Scientist: One tyrosine in this target's binding site touches the binder's opening loop and its last strand alike, so I want to know what surrounds it and what suits it. The target is an IrrE N-terminal-like domain-containing protein, and the binder is an 88-residue minibinder. Here are the chains.

Target sequence: MACSEKIFNLIKSVYNKVGSLDPIEIAKAYKYNIIYRPIGPTTLGTRIQSCRKTTIILDNNLQEAEQILVPLHEIKHCLMDKGVGTPFLRRYSTFVPISKREAEANEFAMNCLACLYSYDLENLTKYQICDYFNLDYYWSNFI

Starting binder sequence: MKKRKLLAPDGDLKIVKQGSETIAIQRFTYDDDDPTNLAAMSKKVNSSSWDFGPKILSVEADGNTVTIRVRLRNADPDASYFMFVFER

Co-folded model of the target and the binder:
Amino acid sequence: MACSEKIFNLIKSVYNKVGSLDPIEIAKAYKYNIIYRPIGPTTLGTRIQSCRKTTIILDNNLQEAEQILVPLHEIKHCLMDKGVGTPFLRRYSTFVPISKREAEANEFAMNCLACLYSYDLENLTKYQICDYFNLDYYWSNFI
Amino acid sequence: MKKRKLLAPDGDLKIVKQGSETIAIQRFTYDDDDPTNLAAMSKKVNSSSWDFGPKILSVEADGNTVTIRVRLRNADPDASYFMFVFER
């Protein structure tokens, strides 16, 4: 799964508007609320849209890279999938096959994560990148 | 893991041929003109991998913006690219 033109254009648009791909900075720019709740260990994140307000809900115990990856996955849904029900993001590859929208959210998140740590990823294979982030190799499909 | 500070773009990416080289040119909001503090990476649209080989050629300051010229490695002149500049 390569970075599609659609997702590449989304990343470029976000970068141009926000000046960053850090999920906290993106959420601030788009006025998305981020809250933490004990929804794990299997469920990592979700979003709620109510009364024109958007809240991203993250598990309390996300691993280091997940603290960046999971909100980026939800941000893609906030930007492109408004009013569409999407499943909770789960830690393992138990939701195979995944929808096009979920694959797109994973692609957006993983490519933004890679950009944020790009200097450390030089000369790494996609599997070594997953090792660097302590992520399941499932994520290698999105980078 | 150490997150890098990305420079905020202040304009569109332009790609030009200059002799045998392919040069990416973009403006950024930034207030330092020392190229040794910066690095770049690029991604061709619809490719499966990021290219870490771009080399910053110059950083030309004008107030709180800089124009950065970057040599791309093995660039396809008919392709679209995505580029980041970041602090080392």
């Amino acid at each position: 799964m390569a970075c599609s033109e659609k997702i590449f254009n989304l990343i470029k648009s976000v970068y141009n508007k926000v000046g960053s791909l850090d999920p906290i900075e993106i959420a601030k720019a788009y006025k998305y609320n981020i809250i933490y709740r004990p929804i794990g260990p299997t469920t990592l994140g979700t979003r709620i849209q109510s009364c024109r307000k958007t809240t991203i809900i993250l598990d309390n115990n996300l691993q280091e890279a997940e603290q960046i990856l999971v909100p980026l996955h939800e941000i893609k849904h906030c930007l492109m999938d408004k009013g569409v029900g999407t499943p909770f993001l789960r830690r393992y590859s138990t939701f195979v096959p995944i929808s096009k929208r979920e694959a797109e959210a994973n692609e957006f998140a993983m490519n933004c994560l890679a950009c944020l740590y790009s200097y450390d990823l030089e000369n790494l294979t996609k599997y070594q990148i997953c090792d660097y982030f302590n992520l399941d190799y499932y994520w290698s499909n999105f980078i | 893991m150490k997150k890098r500070k990305l420079l905020a773009p202040d304009g569109d990416l332009k790609i030009v041929k200059q002799g045998s080289e392919t040069i990416a040119i973009q403006r950024f909001t930034y207030d330092d003109d020392d190229p040794t503090n910066l690095a770049a990476m690029s991604k061709k649209v619809n490719s499966s991998s990021w290219d870490f080989g771009p080399k910053i050629l110059s950083v030309e300051a004008d107030g709180n913006t800089v124009t950065i010229r970057v040599r791309l490695r093995n660039a396809d002149p008919d392709a679209s690219y995505f580029m980041f500049v970041f602090e080392r």

Colleague: That tyrosine is target Y15. It lies on a helix with E5, F8, I11 and K12, near a second stretch running from C115 to L121. In the starting design, binder L6, P9, F82 and F84 all pack against Y15, and the backbone of L7 hydrogen-bonds to it. Farther along, binder R4 pairs with target D120, and binder M1 reaches E64, A65, Y117, Y132 and F133. Every structure and every outcome we discuss is computed by a prediction model, not measured at the bench, so real binding remains unknown.

Scientist: Start with F82Y, on the binder's strand 6. It keeps the ring and adds a hydroxyl. What happens?

Colleague: The substitution is predicted to be harmful. F82 packs on target F8, I11, K12 and Y15, a mostly greasy patch, whereas the model cannot place Y82 with confidence. A likely reason is that the added polar hydroxyl sits poorly among those side chains. The starting design remains the best design so far.

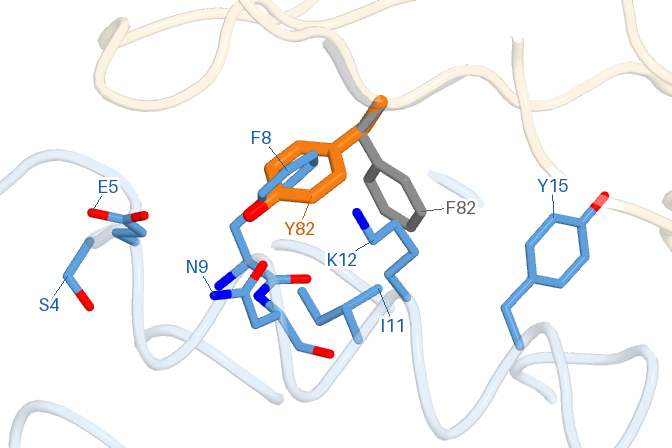
F82Y laid onto the earlier design's pose, with the old side chain in gray, the new one in orange and target residues including F8, I11, K12 and Y15 in blue. These views use one predicted model apiece and draw its polar contacts as dashes; the discussion ignores those that don't recur across predictions.

Scientist: The next step pairs M1R with K2Q, at the very start of the binder's chain. How does the pair do?

Colleague: It is predicted to impair binding. M1 packs on target E64, A65, Y117, Y132 and F133, while K2 only grazes its surroundings near Y117 and D120. Neither R1 nor Q2 settles into a reliable position. Perhaps a charged side chain suits the largely greasy M1 site less well, but the substitutions come together, so neither can be blamed alone. The pair is dropped.

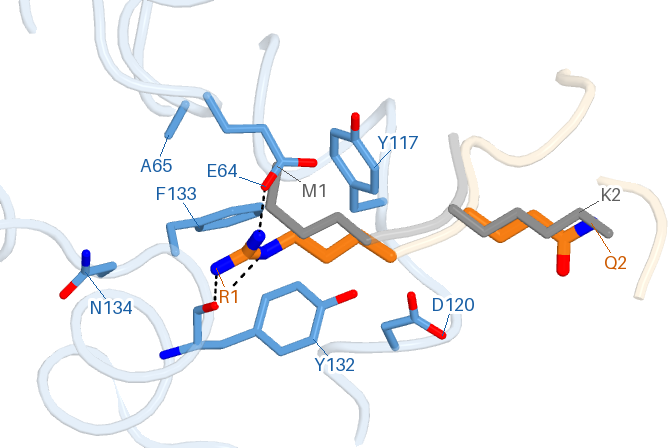
M1R and K2Q, shown with target residues including E64, A65, Y117, D120, Y132 and F133.

Scientist: Now L7K with A8E, in the same opening loop. That puts a positive and a negative charge side by side.

Colleague: This pair is predicted to be damaging. The L7 backbone hydrogen-bonds to target Y15, and A8 packs on target G19. With K7 and E8 in place, the model loses confidence in both positions. Small, uncharged A8 may suit the space beside G19 better than a longer, charged side chain, though the step cannot separate the two effects. The starting design still stands.

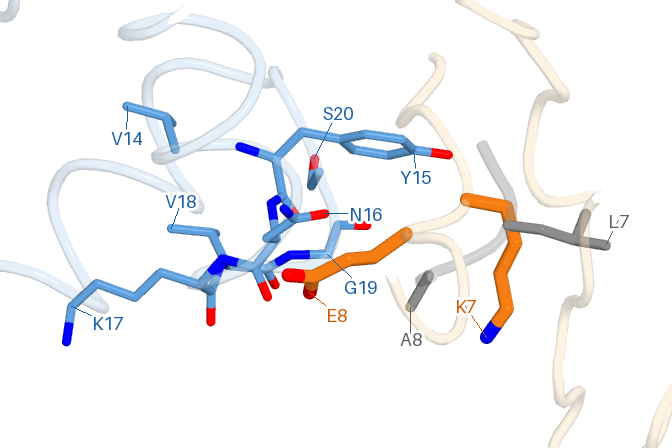
L7K and A8E laid onto the earlier design's pose, with target residues including Y15, N16 and G19 drawn.

Scientist: What about V45A, in a binder loop? It trims the side chain to a single methyl group.

Colleague: V45A is predicted to be strongly helpful. V45 packs on target E5 and F8; A45 keeps only F8. Elsewhere, L6 gains packing on target L116 and S80 gains a hydrogen bond to target K12, while M41 loses C115. Those mixed shifts don't clearly explain so large a gain. V45A is carried forward.

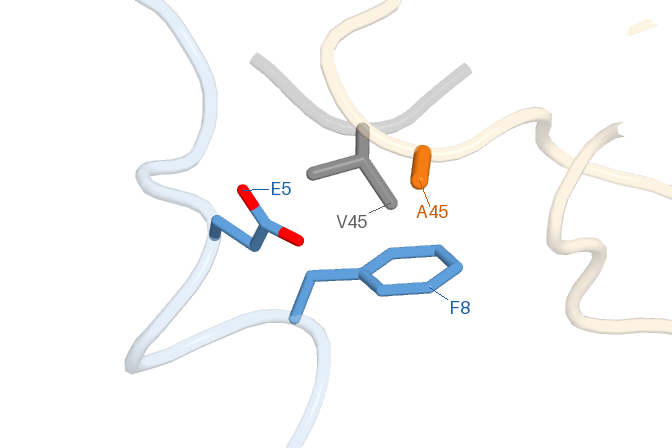
V45A, shown with target residues E5 and F8.

Scientist: With V45A in place, consider K2R plus K55E. The first keeps its positive charge and the second reverses it, on strand 4.

Colleague: The combination is predicted to be harmful. R2 brushes the same target residues as K2 did, namely L116, Y117, D120 and Y132, and position 55 has no steady target contact either way. F84 trades packing on target S118 for L21. Nothing there accounts for the loss, and the step doesn't show which substitution causes it. Neither is kept.

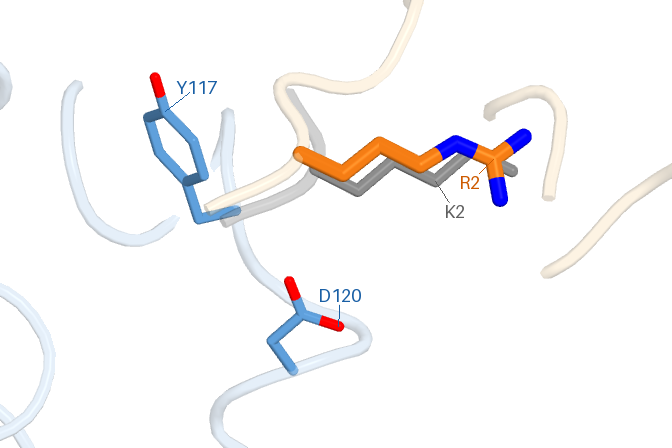
K2R, shown with target residues Y117 and D120.

Scientist: And K2M with K43Q? Both remove a positive charge, one in the opening loop and one on strand 3.

Colleague: Together they are predicted to be strongly damaging. K2 has only light contact with the target, but K43 packs on target C3 and F8. Neither M2 nor Q43 is placed reliably. Losing the packing on F8 may contribute, although K2M could be just as responsible. The best design so far still differs from the start only by V45A.

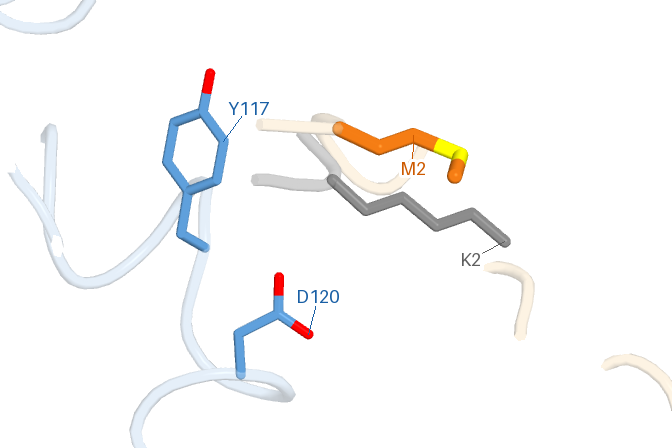
K2M, shown with target residues Y117 and D120.

Scientist: R4K looks conservative, since both side chains are positively charged. Is it?

Colleague: No, it is predicted to impair binding severely. K4 keeps the salt bridge with target D120 and the backbone-to-backbone hydrogen bond with L116. What goes is R4's packing on target Y119, replaced by packing on L116 and Y117. Nearby, K3 and L6 both lose L116, and S80 loses its hydrogen bond to K12. Arginine's broad, flat head group probably suits the Y119 surface better than lysine's slimmer end; charge alone isn't enough. R4 stays.

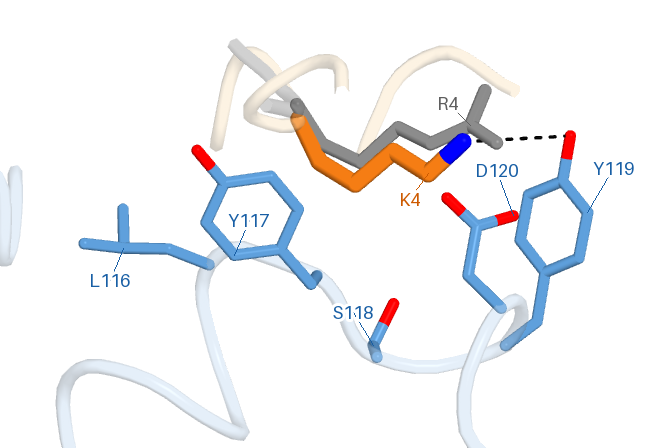
R4K, shown with target residues L116, Y117, S118, Y119 and D120.

Scientist: Take K44A, on strand 3. It removes a long charged side chain.

Colleague: It is predicted to be harmless, with essentially no change. Both K44 and A44 merely skim target F8, which probably explains why the long side chain isn't missed. The backbone of Y81 gains a hydrogen bond to target K12, without a visible benefit. As it brings no improvement, K44A isn't carried forward.

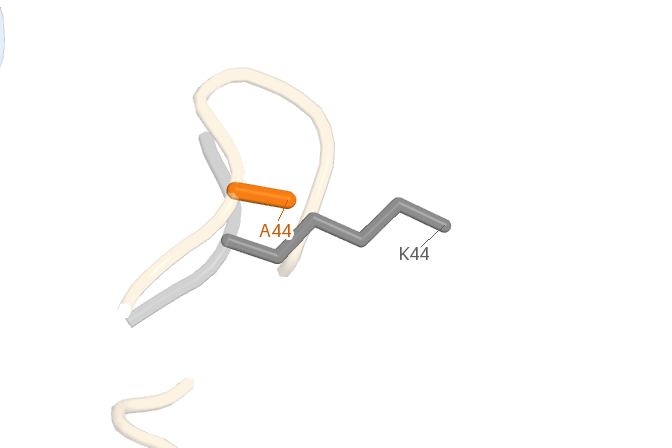
K44A, where no target residue is close enough to be drawn.

Scientist: L7Q changes the opening loop again, this time alone and without adding charge. How does it fare?

Colleague: This substitution is predicted to be strongly harmful. L7 meets target Y15 through its backbone, which glutamine also has, yet Q7 has no dependable position in the model. The polar side chain may disturb the greasy surroundings that hold the loop in place. That is only an inference, because the contact itself doesn't involve the leucine side chain. L7 is retained.

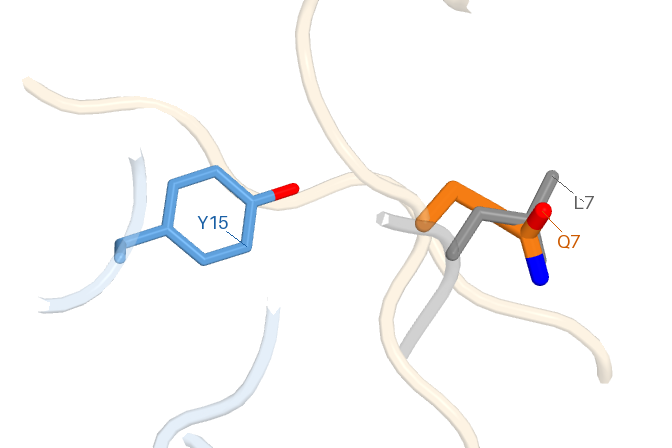
L7Q, shown with target residue Y15.

Scientist: What does R4Q with F86W do? One removes a charge, and the other enlarges a ring on strand 6.

Colleague: The pair is predicted to be severely damaging. R4 pairs with target D120 and packs on Y119, where F86 also packs. The model pins down neither Q4 nor W86. Neutral glutamine cannot form R4's salt bridge, which may be part of the cost, but the share owed to F86W is unknown. Both are discarded.

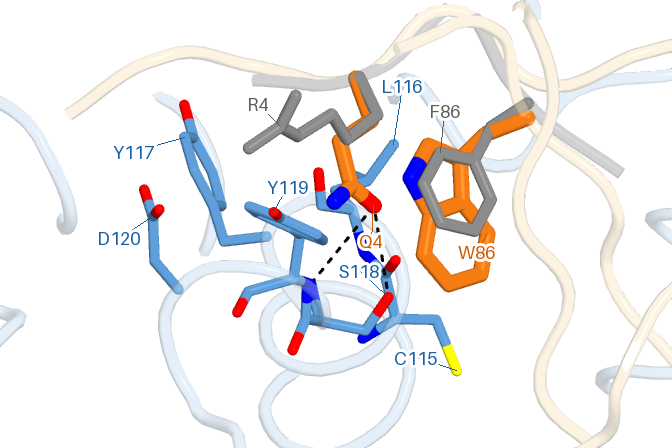
R4Q and F86W, shown with target residues including L116, Y119 and D120.

Scientist: K43I puts a greasy, branched side chain on strand 3. Does the best design so far gain or lose?

Colleague: It gains: K43I is predicted to be advantageous. I43 gives up K43's packing on target C3 but keeps F8, a greasy partner that probably suits isoleucine. N46 now hydrogen-bonds to target E5, including its backbone, and W50 packs on A114, while S80 loses its bond to K12. The best design so far now carries V45A and K43I.

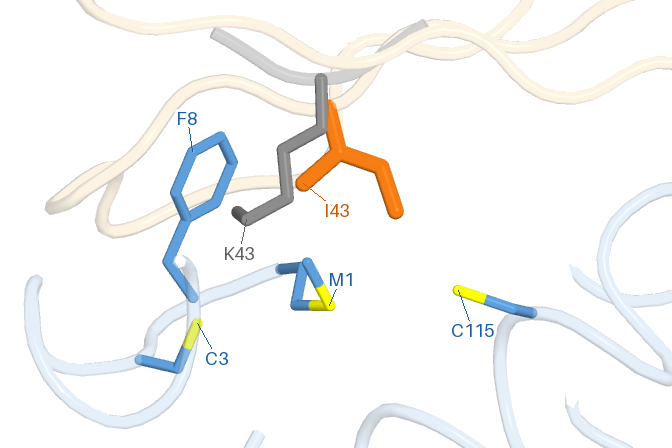
K43I, shown with target residues M1, C3, F8 and C115.

Scientist: Next is P9I, in the opening loop. Both residues are greasy, but isoleucine lacks proline's ring.

Colleague: P9I is predicted to impair binding strongly. P9 packs on target Y15, and I9 finds no trustworthy placement. Since isoleucine is also greasy, greasiness alone seems not to be enough; proline's stiff ring may help hold the loop in shape. P9 is kept.

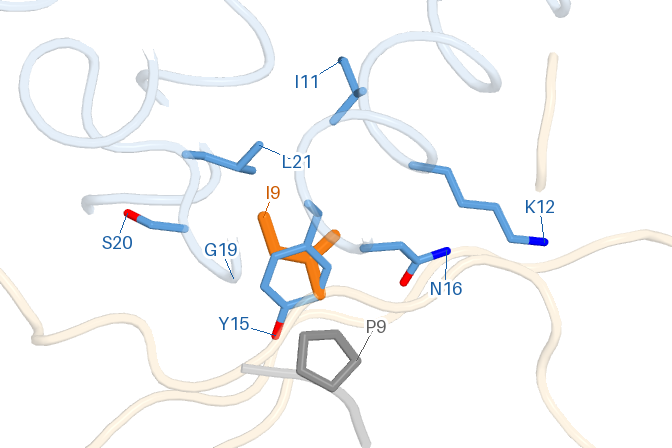
P9I laid onto the earlier design's pose, with target residues including Y15, N16, G19 and L21 drawn.

Scientist: Then L6K with L7V. One brings in a charge, and the other only shortens a greasy side chain.

Colleague: Together they are predicted to be strongly harmful. L6 packs on target Y15, L21 and L116, and the L7 backbone bonds to Y15. Both positions become uncertain in the variant. A charged lysine probably suits L6's greasy neighbors badly, but L7V may add to the damage. The best design so far is unchanged.

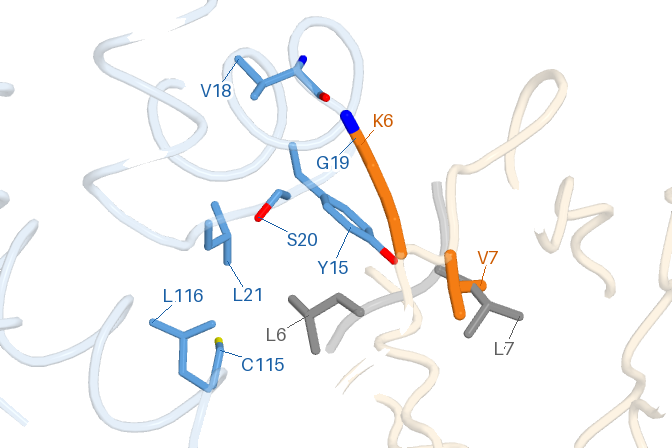
L6K and L7V laid onto the earlier design's pose, with target residues including Y15, L21 and L116 drawn.

Scientist: How about A39I, on strand 3? It adds bulk near target Y119.

Colleague: It is predicted to be tolerated, with about the same result. Position 39 only skirts Y119 before and after. Around it, R4 loses its salt bridge with D120 and its contacts with L116, while the backbones of K2 and R4 gain hydrogen bonds to Y119 and F86 gains packing on L116. These gains and losses may roughly cancel. A39I isn't adopted.

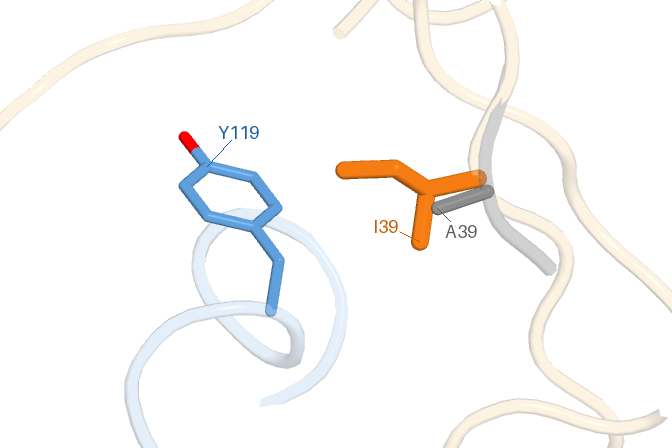
A39I, shown with target residue Y119.

Scientist: Consider I43H together with A45L. Both revisit positions already changed in the best design so far.

Colleague: The pair is predicted to improve binding. The H43 side chain hydrogen-bonds to the backbone of the target's own M1 and packs on that residue and F8. L45 packs on target E5 and F8, where A45 has only F8. In exchange, N46 loses its bonds to E5, and S80 loses packing on F8. Histidine can combine polar and ring contacts, which may help, but this step doesn't isolate it from A45L. The best design so far now has H43 and L45.

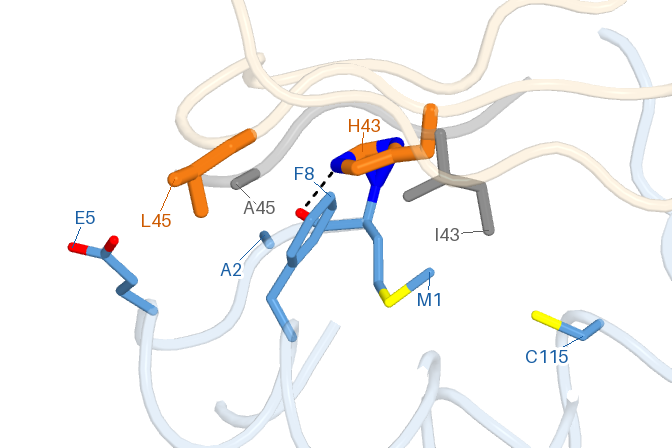
I43H and A45L, shown with target residues M1, A2, E5, F8 and C115.

Scientist: P9G comes with F84M, so a loop proline and a strand 6 ring both go. What follows?

Colleague: The pair is predicted to be severely harmful. P9 packs on target Y15, as does F84, which also meets C115 and S118. G9 and M84 both lack a confident placement. Glycine removes the side chain that packs on Y15 and loosens the loop, a plausible cost, though F84M may matter as much. Both originals remain.

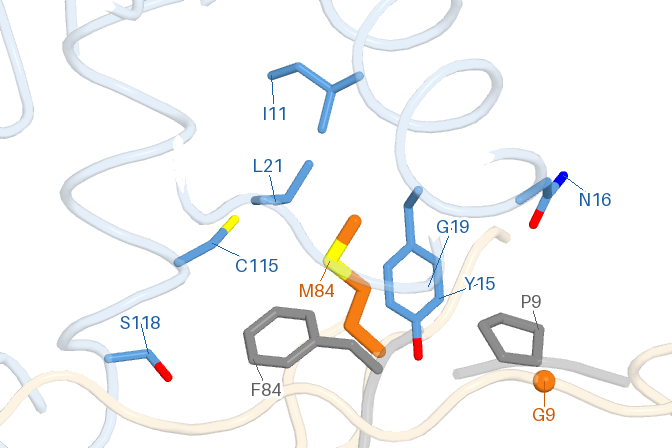
F84M and P9G, shown with target residues including Y15, L21, C115 and S118.

Scientist: M1F returns to the binder's first residue, now by itself and with a greasy replacement.

Colleague: It is predicted to be strongly damaging. The binder's M1 packs on target E64, A65, Y117, Y132 and F133, but F1 isn't placed with any certainty. Methionine's flexible chain may fit between those residues where a rigid ring does not. M1 stays.

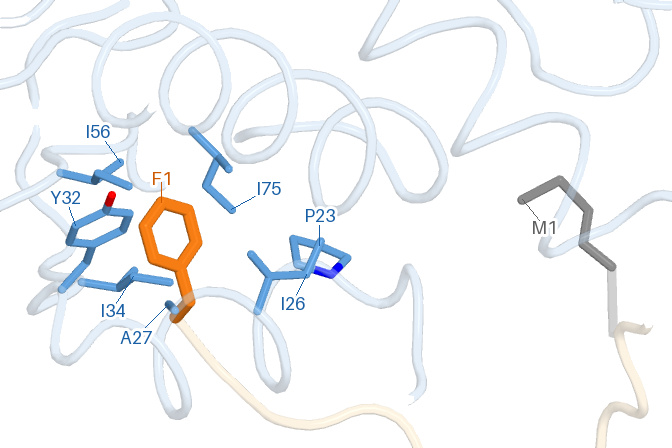
M1F laid onto the earlier design's pose, with target residues including P23, I26, Y32, I34, I56 and I75 drawn.

Scientist: H43G strips the side chain from that strand 3 position. What does it reveal?

Colleague: H43G is predicted to impair binding strongly. The hydrogen bond to the target's M1 backbone disappears, along with the packing on M1, and G43 barely reaches F8. F52 also loses L121. Glycine has no side chain to make H43's contacts, which probably explains much of the loss. H43 is kept.

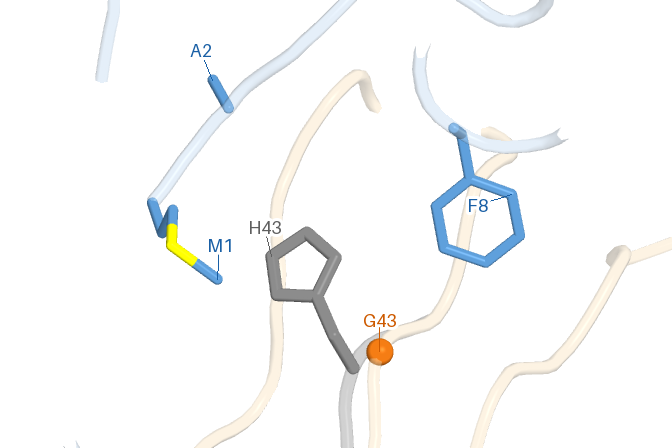
H43G, shown with target residues M1, A2 and F8.

Scientist: And L6H, back in the opening loop, with L7 left alone?

Colleague: The result is predicted to be strongly harmful. H6 still packs on target L116 but loses Y15 and L21. P9 gains G19 and F84 gains L21, yet K3 loses L116, R4 loses its backbone bond with L116, and W50 loses A114. The more polar histidine probably suits this greasy pocket less well than leucine. L6 is retained.

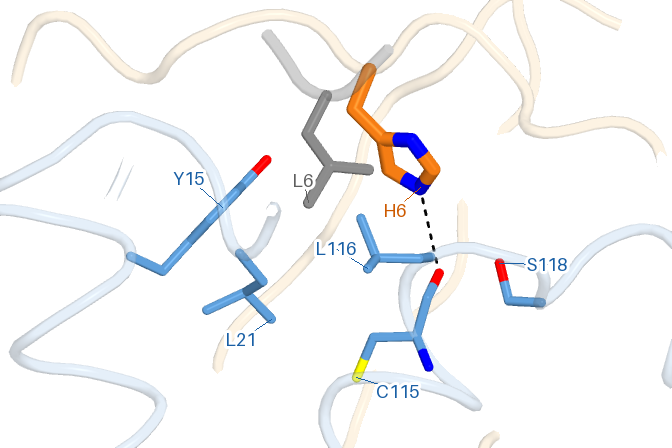
L6H, shown with target residues Y15, L21, C115, L116 and S118.

Scientist: So which design comes out on top, and how does it differ from the start?

Colleague: The overall best carries K43H and V45L relative to the start, and is predicted to be far better than it.

Final binder sequence: MKKRKLLAPDGDLKIVKQGSETIAIQRFTYDDDDPTNLAAMSHKLNSSSWDFGPKILSVEADGNTVTIRVRLRNADPDASYFMFVFER

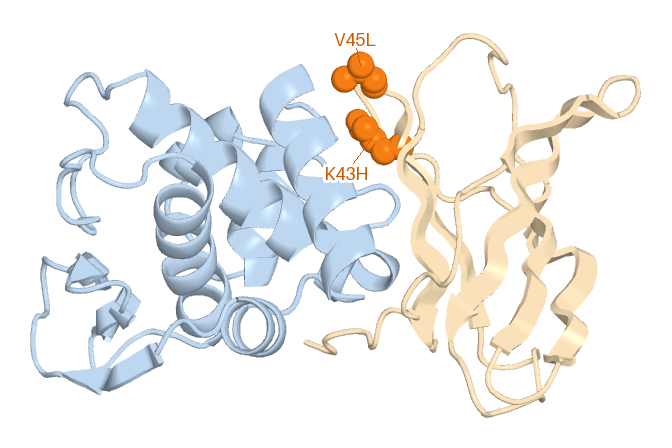
The whole final complex, with the target in pale blue, the binder in pale orange and the side chains that differ from the start as orange spheres.

Scientist: What, then, does this target want from a binder?

Colleague: Around target Y15, the predictions favor a greasy, well-shaped surface: leucine at L6, proline at P9 and phenylalanine at F82. Avoid polar groups at L6 and F82, and don't assume another greasy residue can replace P9. L7 is best left alone too, since L7Q fails by itself, even though its contact with Y15 runs through the backbone.

At the binder's M1, they favor a flexible, greasy side chain over a rigid ring; charge there is doubtful, but was tried only alongside K2Q. At R4, they favor arginine, whose packing on target Y119 seems to matter beyond its charge. The salt bridge with D120 may be less essential, since A39I loses it and is tolerated.

Near target F8, position 43 wants a side chain that makes real contact. Isoleucine beats lysine there, histidine does well alongside L45, and glycine is a poor choice. Position 45 accepts alanine or leucine, but no simple size rule explains both. K44 and A39 leave room for change. K2, A8, F84 and F86 deserve caution: their changes fared badly, but always in company, so their individual roles remain open.